# Fitting a nanobody to a DUF7674 family protein

How does a binder grip a surface where small hydrophobic patches lie among polar and charged groups? It has to cover the patches without leaving their polar neighbors short of partners. This is the problem posed by the target, a DUF7674 family protein from Burkholderiales, at a site made of helices and an acidic loop.

Target sequence: MMEEVHTIFLNNLTRIQAIHQAKVAAVQYWGDDIPLTVLFAELGRAIVSEFEKFSHEERAYVFDVVEQGMNSSDAVLSTAVATGLLEAISAKISKDPNLDRKLDSQLGTVSKKYLNDWSNWHTSK

Starting nanobody: QVQLVESGGGLAKPGGSLRLSCVATGTISSDSFMGWYRQAPGKDRELVAEIFDEDFIFYADSVKGRFTISRDDAKNAVYLQMSDLKSEDTAVYYCNILRIVITGDTWRLYNYWGQGTRVTVSS

Predicted starting complex, target first:
Amino acid sequence: MMEEVHTIFLNNLTRIQAIHQAKVAAVQYWGDDIPLTVLFAELGRAIVSEFEKFSHEERAYVFDVVEQGMNSSDAVLSTAVATGLLEAISAKISKDPNLDRKLDSQLGTVSKKYLNDWSNWHTSK
Amino acid sequence: QVQLVESGGGLAKPGGSLRLSCVATGTISSDSFMGWYRQAPGKDRELVAEIFDEDFIFYADSVKGRFTISRDDAKNAVYLQMSDLKSEDTAVYYCNILRIVITGDTWRLYNYWGQGTRVTVSS
């Protein structure tokens, strides 16, 4: 597979304007370098914050891209999606049960399994 | 270490054109995002345009149809063609390169900024 898999994931996810704006904000906030997991956490928080504003099609697209990242054969990418993006989503929706239910219905199979295992509190980040 | 040198700023009249250039030291990989930001007096720095490749180009709404971003990887350069300039385009324009580096099982984005080039559009 190509060395571009992380860039393809990031580009696809940031086709959604609100998520692209979160990337831009993170780039300006974090100075000279940004760990991948930190960037992905900011994107996950943006997905939650903007979820209600997404169209039905945008919700489906966003969570399909997330699931593709989780299914990547590149372990660096799939780990960053899991530990950065999905954990940030889970932490943020834990404060809002209505949003939790809506987002749970959008998660793909691998994403759901990760978050269920993670909520066991025996999983380290 | 990557250093960015912007050029092409200056004074323009409304409706005029300028072309900004940014040249980087060293080779910039295809896994880099290149962009132009601007900061007007008293305002936050804002994204003007960003390019990864021909299929991934973003423009701020305020500049769509008037500005064109392009890159030339052979010259380690990114350009901003500015047309139909307006007074609200007055700002310091900054080149940005967000470089992706993968080291073993870690992945980082390195963020490089130029020192800026001033664009003044006055009636």

All structures and outcomes here are computed predictions, and none has been measured. Each mutant is made from, and compared with, the best design so far, called the parent sequence. Numbering runs sequentially along each chain and follows no antibody scheme.

## CDR3 along the acidic loop

What does W107L do in CDR3, where Trp107 lies against the target's His6 and Leu36 and shares a backbone hydrogen bond with the latter? The calculation is indifferent, and the parent sequence stays. The nanobody shifts, with Leu107 touching target Ile34, Leu36 and Leu39 and bonding to the Ile34 backbone. This rearrangement may compensate for the missing ring.

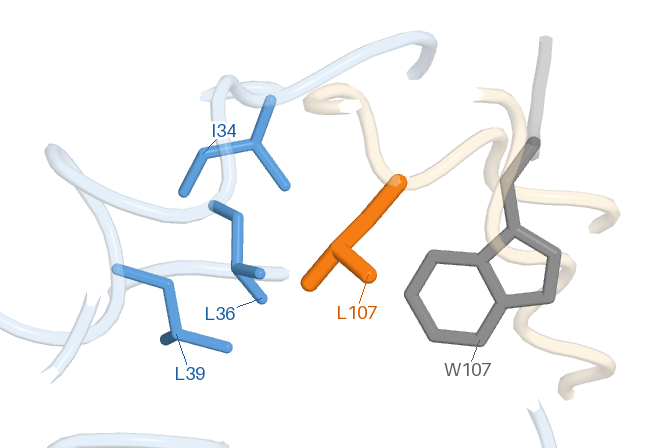
W107L near target Ile34, Leu36 and Leu39, with the old binder laid onto the new pose, the old side chain gray, the new one orange and target residues blue. The close-ups each come from a single predicted structure, whose polar contacts are dashed; the description keeps to bonds found in a majority of the models.

Binder Asn111 hydrogen-bonds to the backbone of target Val27, Gly31 and Asp32, so what follows from N111L? This mutant is disfavored. Leucine touches Val27 and keeps the main-chain bond to Asp32, but it has no amide for the other bonds, which probably explains the cost.

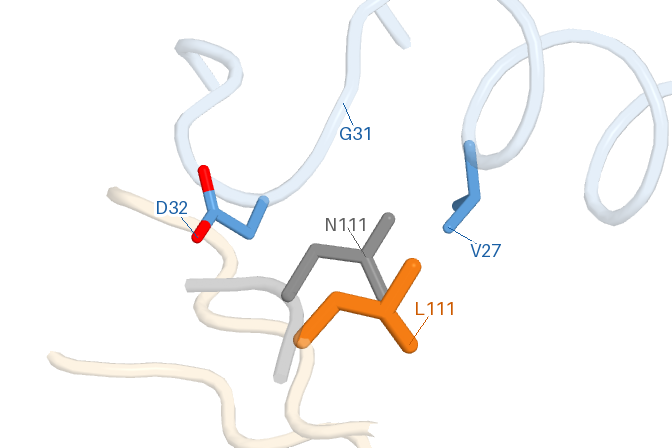
N111L beside target Val27, Gly31 and Asp32.

How does Y110G fare, removing a binder ring that rests on target Asp33? The calculation favors it, and it joins the parent sequence. Glycine only grazes Asp33, while binder Ile100, Trp107 and Arg108 gain packing against target His6, Val76 and Asp33, respectively. A small, flexible residue may let CDR3 settle more closely.

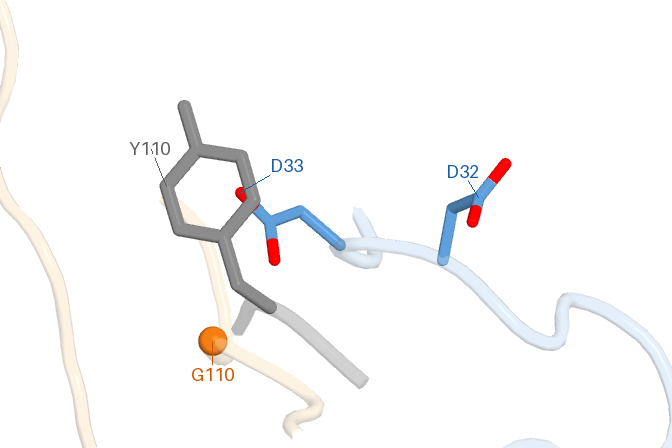
Y110G beside target Asp32 and Asp33.

## CDR1 at the rim

What comes of S32N, given that binder Ser32 has no lasting contact with the target? It is favored and is carried forward with Y110G. The asparagine merely brushes target Thr7, and binder Trp107 gains contact with target Glu3. These small changes do not clearly explain the result.

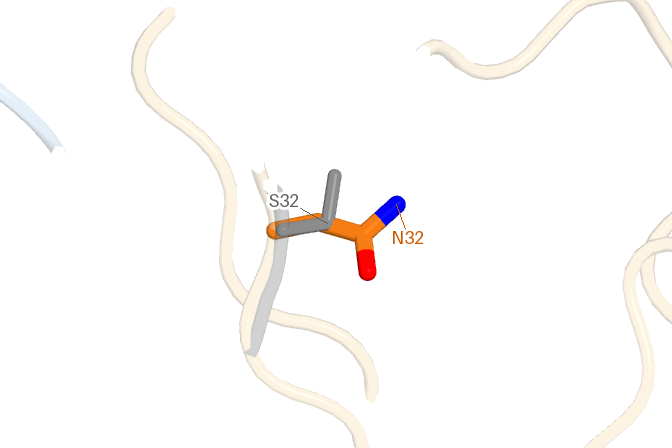
S32N, with no target residue near enough to be drawn.

## CDR3 between helices and loop

How does W107L behave in this parent sequence, where Trp107 reaches target Met2, Glu3, His6, Leu36 and Val76? Now it is strongly disfavored, and the nanobody cannot be placed reliably on the target. The ring has more partners here and has perhaps become harder to replace. An edit tolerated in one background need not be tolerated in another.

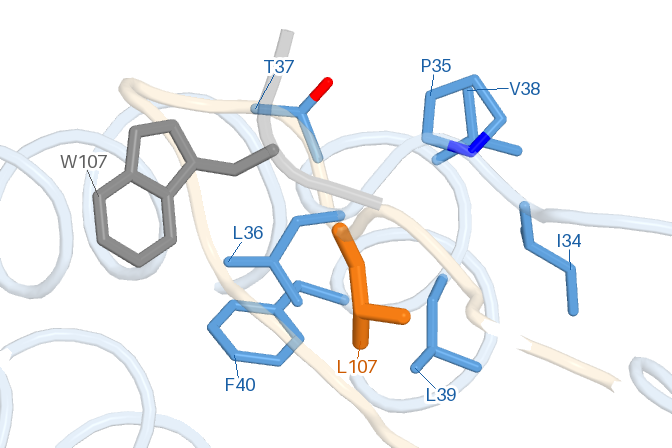
W107L laid onto the earlier design's pose, beside target residues Ile34 through Phe40.

Binder Ile100 sits against target Glu3, His6 and Thr7, so what happens when I100L moves its branch point? The calculation strongly disfavors the mutant. Leucine keeps Glu3 and His6 but loses Thr7, and binder Leu109 leaves target Leu39. The shape of isoleucine may help position CDR3, though the contact changes are modest for so large an effect.

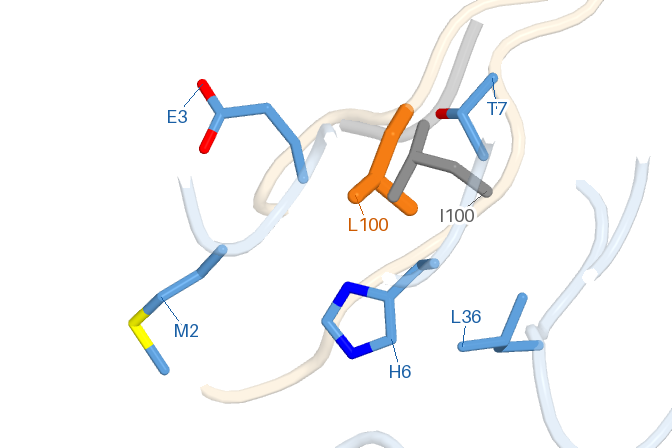
I100L among target Met2, Glu3, His6, Thr7 and Leu36.

What is the effect of L98A, which trims a binder side chain resting on target Val27? It is neither favored nor disfavored, and Leu98 stays. Alanine loses Val27 and only skims target Thr7. New contacts elsewhere, including binder Phe33 with target Lys23 and binder Phe52 with target Ile8, may offset the loss.

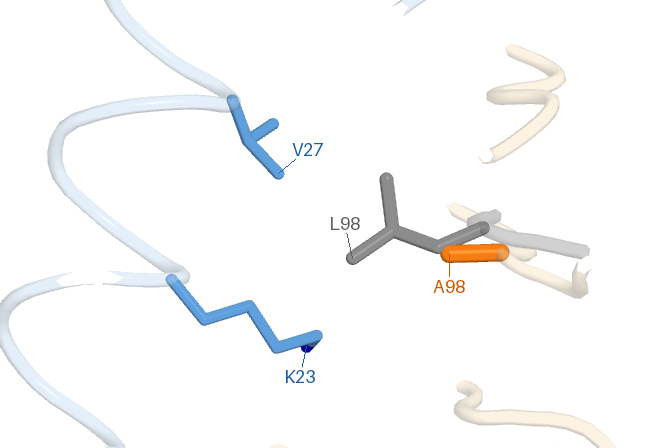
L98A near target Lys23 and Val27.

Binder Arg108 touches target Asp33 and Pro35 and hydrogen-bonds to the Asp33 backbone, so how does R108Y compare? The calculation favors tyrosine, which enters the parent sequence. It keeps only the packing on Asp33, while binder Ile102 gains target Glu3, His6 and Val76, and binder Trp107 gives up Glu3 and His6. The benefit may come from this repacking, and a positive charge at 108 seems unnecessary.

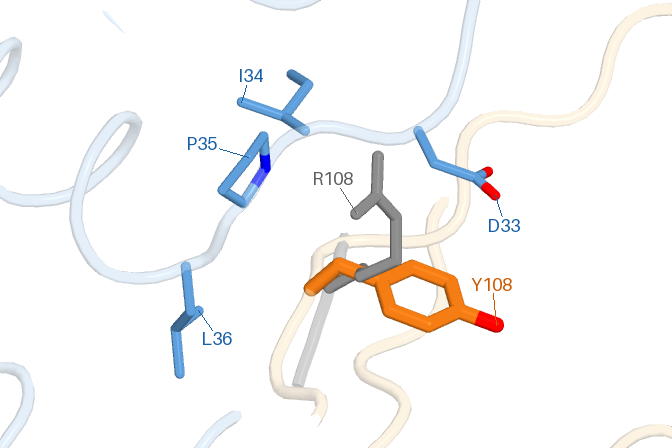
R108Y beside target Asp33, Ile34, Pro35 and Leu36.

## Around the acidic patches and the target's Val27

What does D31L change in CDR1, where Asp31 lies against the similarly charged target Glu4? The mutant comes out about level, so Asp31 remains. Leucine touches target Glu4 and Thr7 and removes the like-charge pairing. Any repulsion there may be weak, perhaps because water screens it.

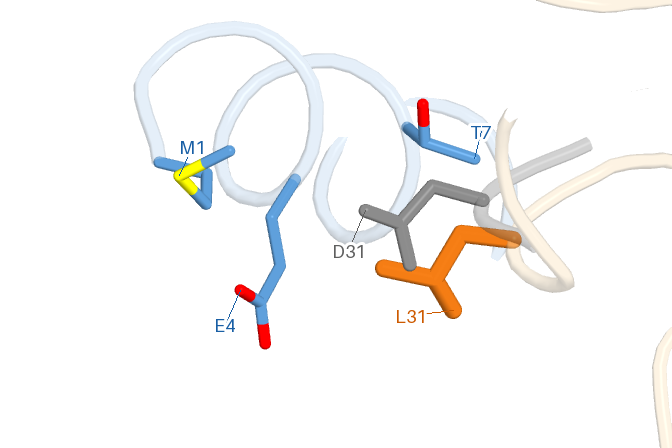
D31L near target Met1, Glu4 and Thr7.

With binder Asn111 now hydrogen-bonded to target Val27, Asp32 and Asp33, what does N111Y bring? It is heavily disfavored by the calculation. Tyrosine lies against Val27 and Asp32 without those bonds, and binder Tyr37 and Arg45 lose contacts with target Gln28. As with leucine, packing appears to be a poor substitute for a small amide that bonds to the backbone.

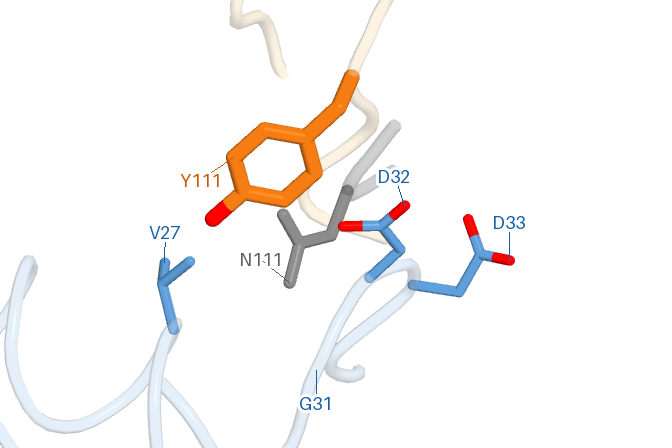
N111Y beside target Val27, Gly31, Asp32 and Asp33.

What happens when N96W enlarges a residue at the base of CDR3 that scarcely reaches target Val27? This mutant is strongly disfavored. Tryptophan does press against Val27, but binder Arg45 loses its packing on target Gln28, and binder Ile102 leaves target Glu3 and His6. The added bulk probably displaces other parts of the interface.

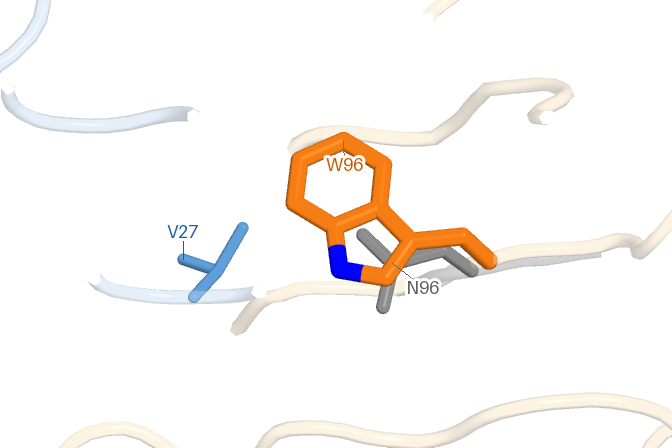
N96W next to target Val27.

Binder Gly110 makes only glancing contact with target Asp33, so how is G110D received? The calculation strongly disfavors it and finds no dependable arrangement for the complex. Aspartate may be repelled by target Asp32 and Asp33. Since glycine also outperforms tyrosine, small size or backbone freedom may matter as well.

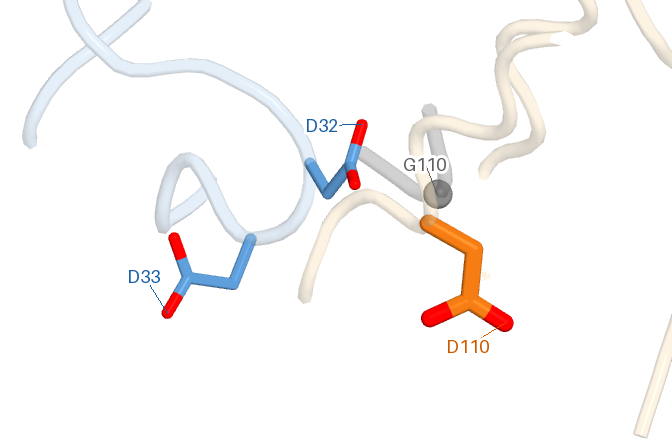
G110D beside target Asp32 and Asp33.

## CDR2 and CDR3 on the helices

What results from F58A, which removes a CDR2 ring lying on target His20? Alanine is disfavored by a wide margin. It hardly reaches His20, and binder Arg45 loses packing and a hydrogen bond with target Gln28. The broad ring likely provides support that a methyl group cannot.

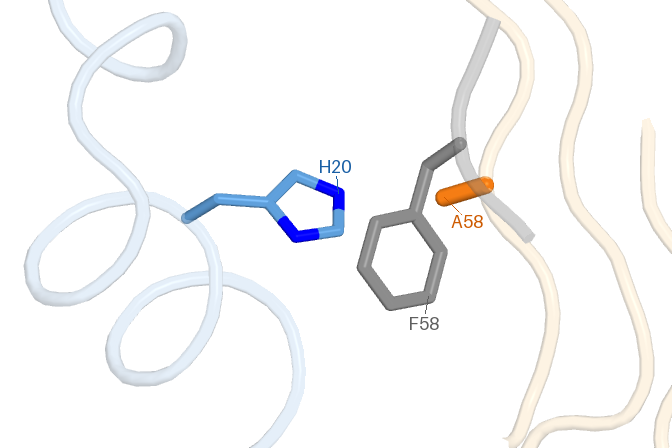
F58A next to target His20.

How does L98M compare with the binder leucine that covers target Val27? The calculation disfavors it. Methionine only brushes target Thr7, Lys23 and Val27, while binder Tyr37 and Arg45 lose contacts with target Gln28. Because alanine is tolerated, lost Val27 packing alone is an unlikely cause, and the longer, flexible chain may be harder to accommodate.

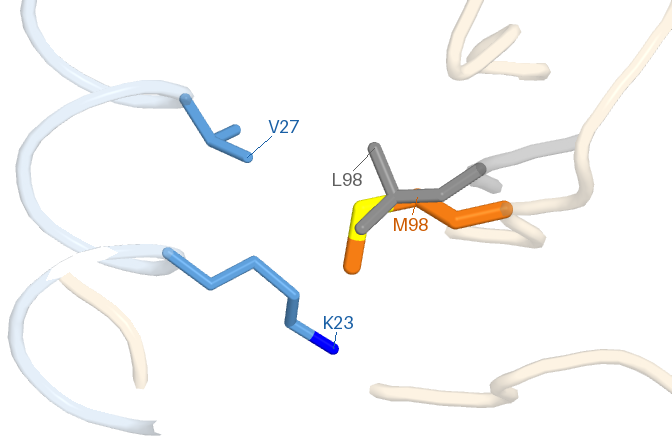
L98M near target Lys23 and Val27.

In CDR2, Phe52 spans target Thr7 and Asn11, so what does F52L do? It is strongly disfavored. Leucine keeps only Asn11, and binder Phe33 loses target Thr7 and Leu10. The flat ring may both cover the helix and hold its aromatic neighbor in place.

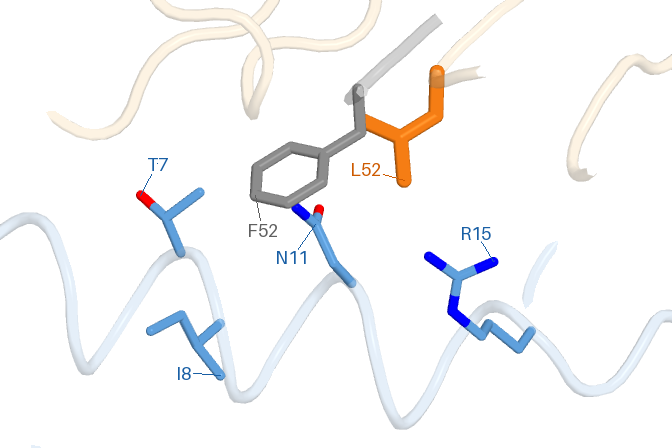
F52L among target Thr7, Ile8, Asn11 and Arg15.

What if I102R puts a positive charge where binder Ile102 meets target Glu3, His6 and Val76? The calculation shows no clear preference, and Ile102 stays. Arginine finds no stable partner, even with Glu3 nearby. Binder Ile100 gains a backbone hydrogen bond to target Thr7 and contact with target Leu10, which may compensate.

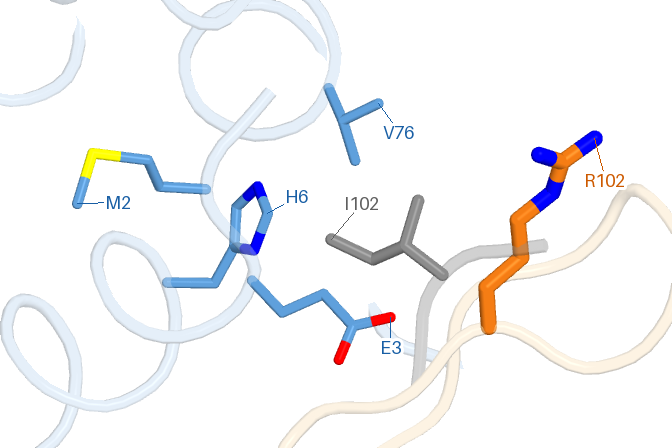
I102R near target Met2, Glu3, His6 and Val76.

## The whole interface

The best design carries S32N, R108Y and Y110G. The calculation favors it far above the starting nanobody and predicts its interface with confidence.

Final nanobody: QVQLVESGGGLAKPGGSLRLSCVATGTISSDNFMGWYRQAPGKDRELVAEIFDEDFIFYADSVKGRFTISRDDAKNAVYLQMSDLKSEDTAVYYCNILRIVITGDTWYLGNYWGQGTRVTVSS

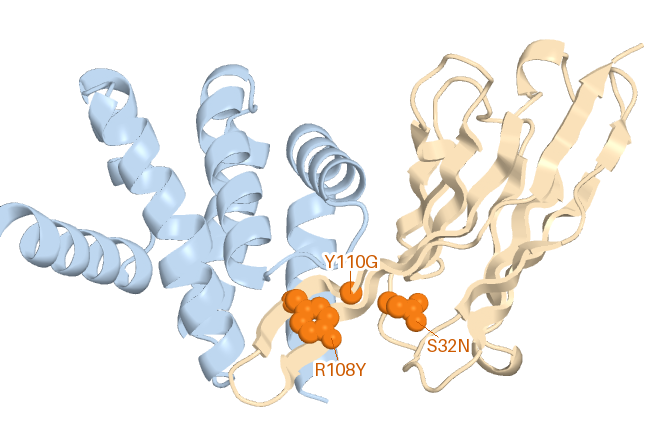
The final complex, with the target pale blue, the binder pale orange and the side chains that differ from the start as orange spheres.

On the target's helices, the predictions favor aromatic rings at binder positions 52 and 58, and isoleucine over leucine at 100. Binder Glu50 also pairs with target His20 and Lys23, and framework Tyr37 and Arg45 meet target Gln28, though no mutant tests these positions.

Along the acidic loop, the predictions favor a CDR3 that bonds to the target's backbone, with asparagine at 111, glycine at 110, tyrosine over arginine at 108 and, once Gly110 and Asn32 are present, tryptophan at 107. Asparagine is preferred to serine at binder position 32 for unclear reasons. Binder positions 31 and 102 each tolerate the substitution tried, and 98 accepts leucine or alanine.

The predictions argue against a bulky ring at 96, methionine at 98, an acid at 110, hydrophobic replacements at 111 and smaller side chains in place of the rings at 52 and 58.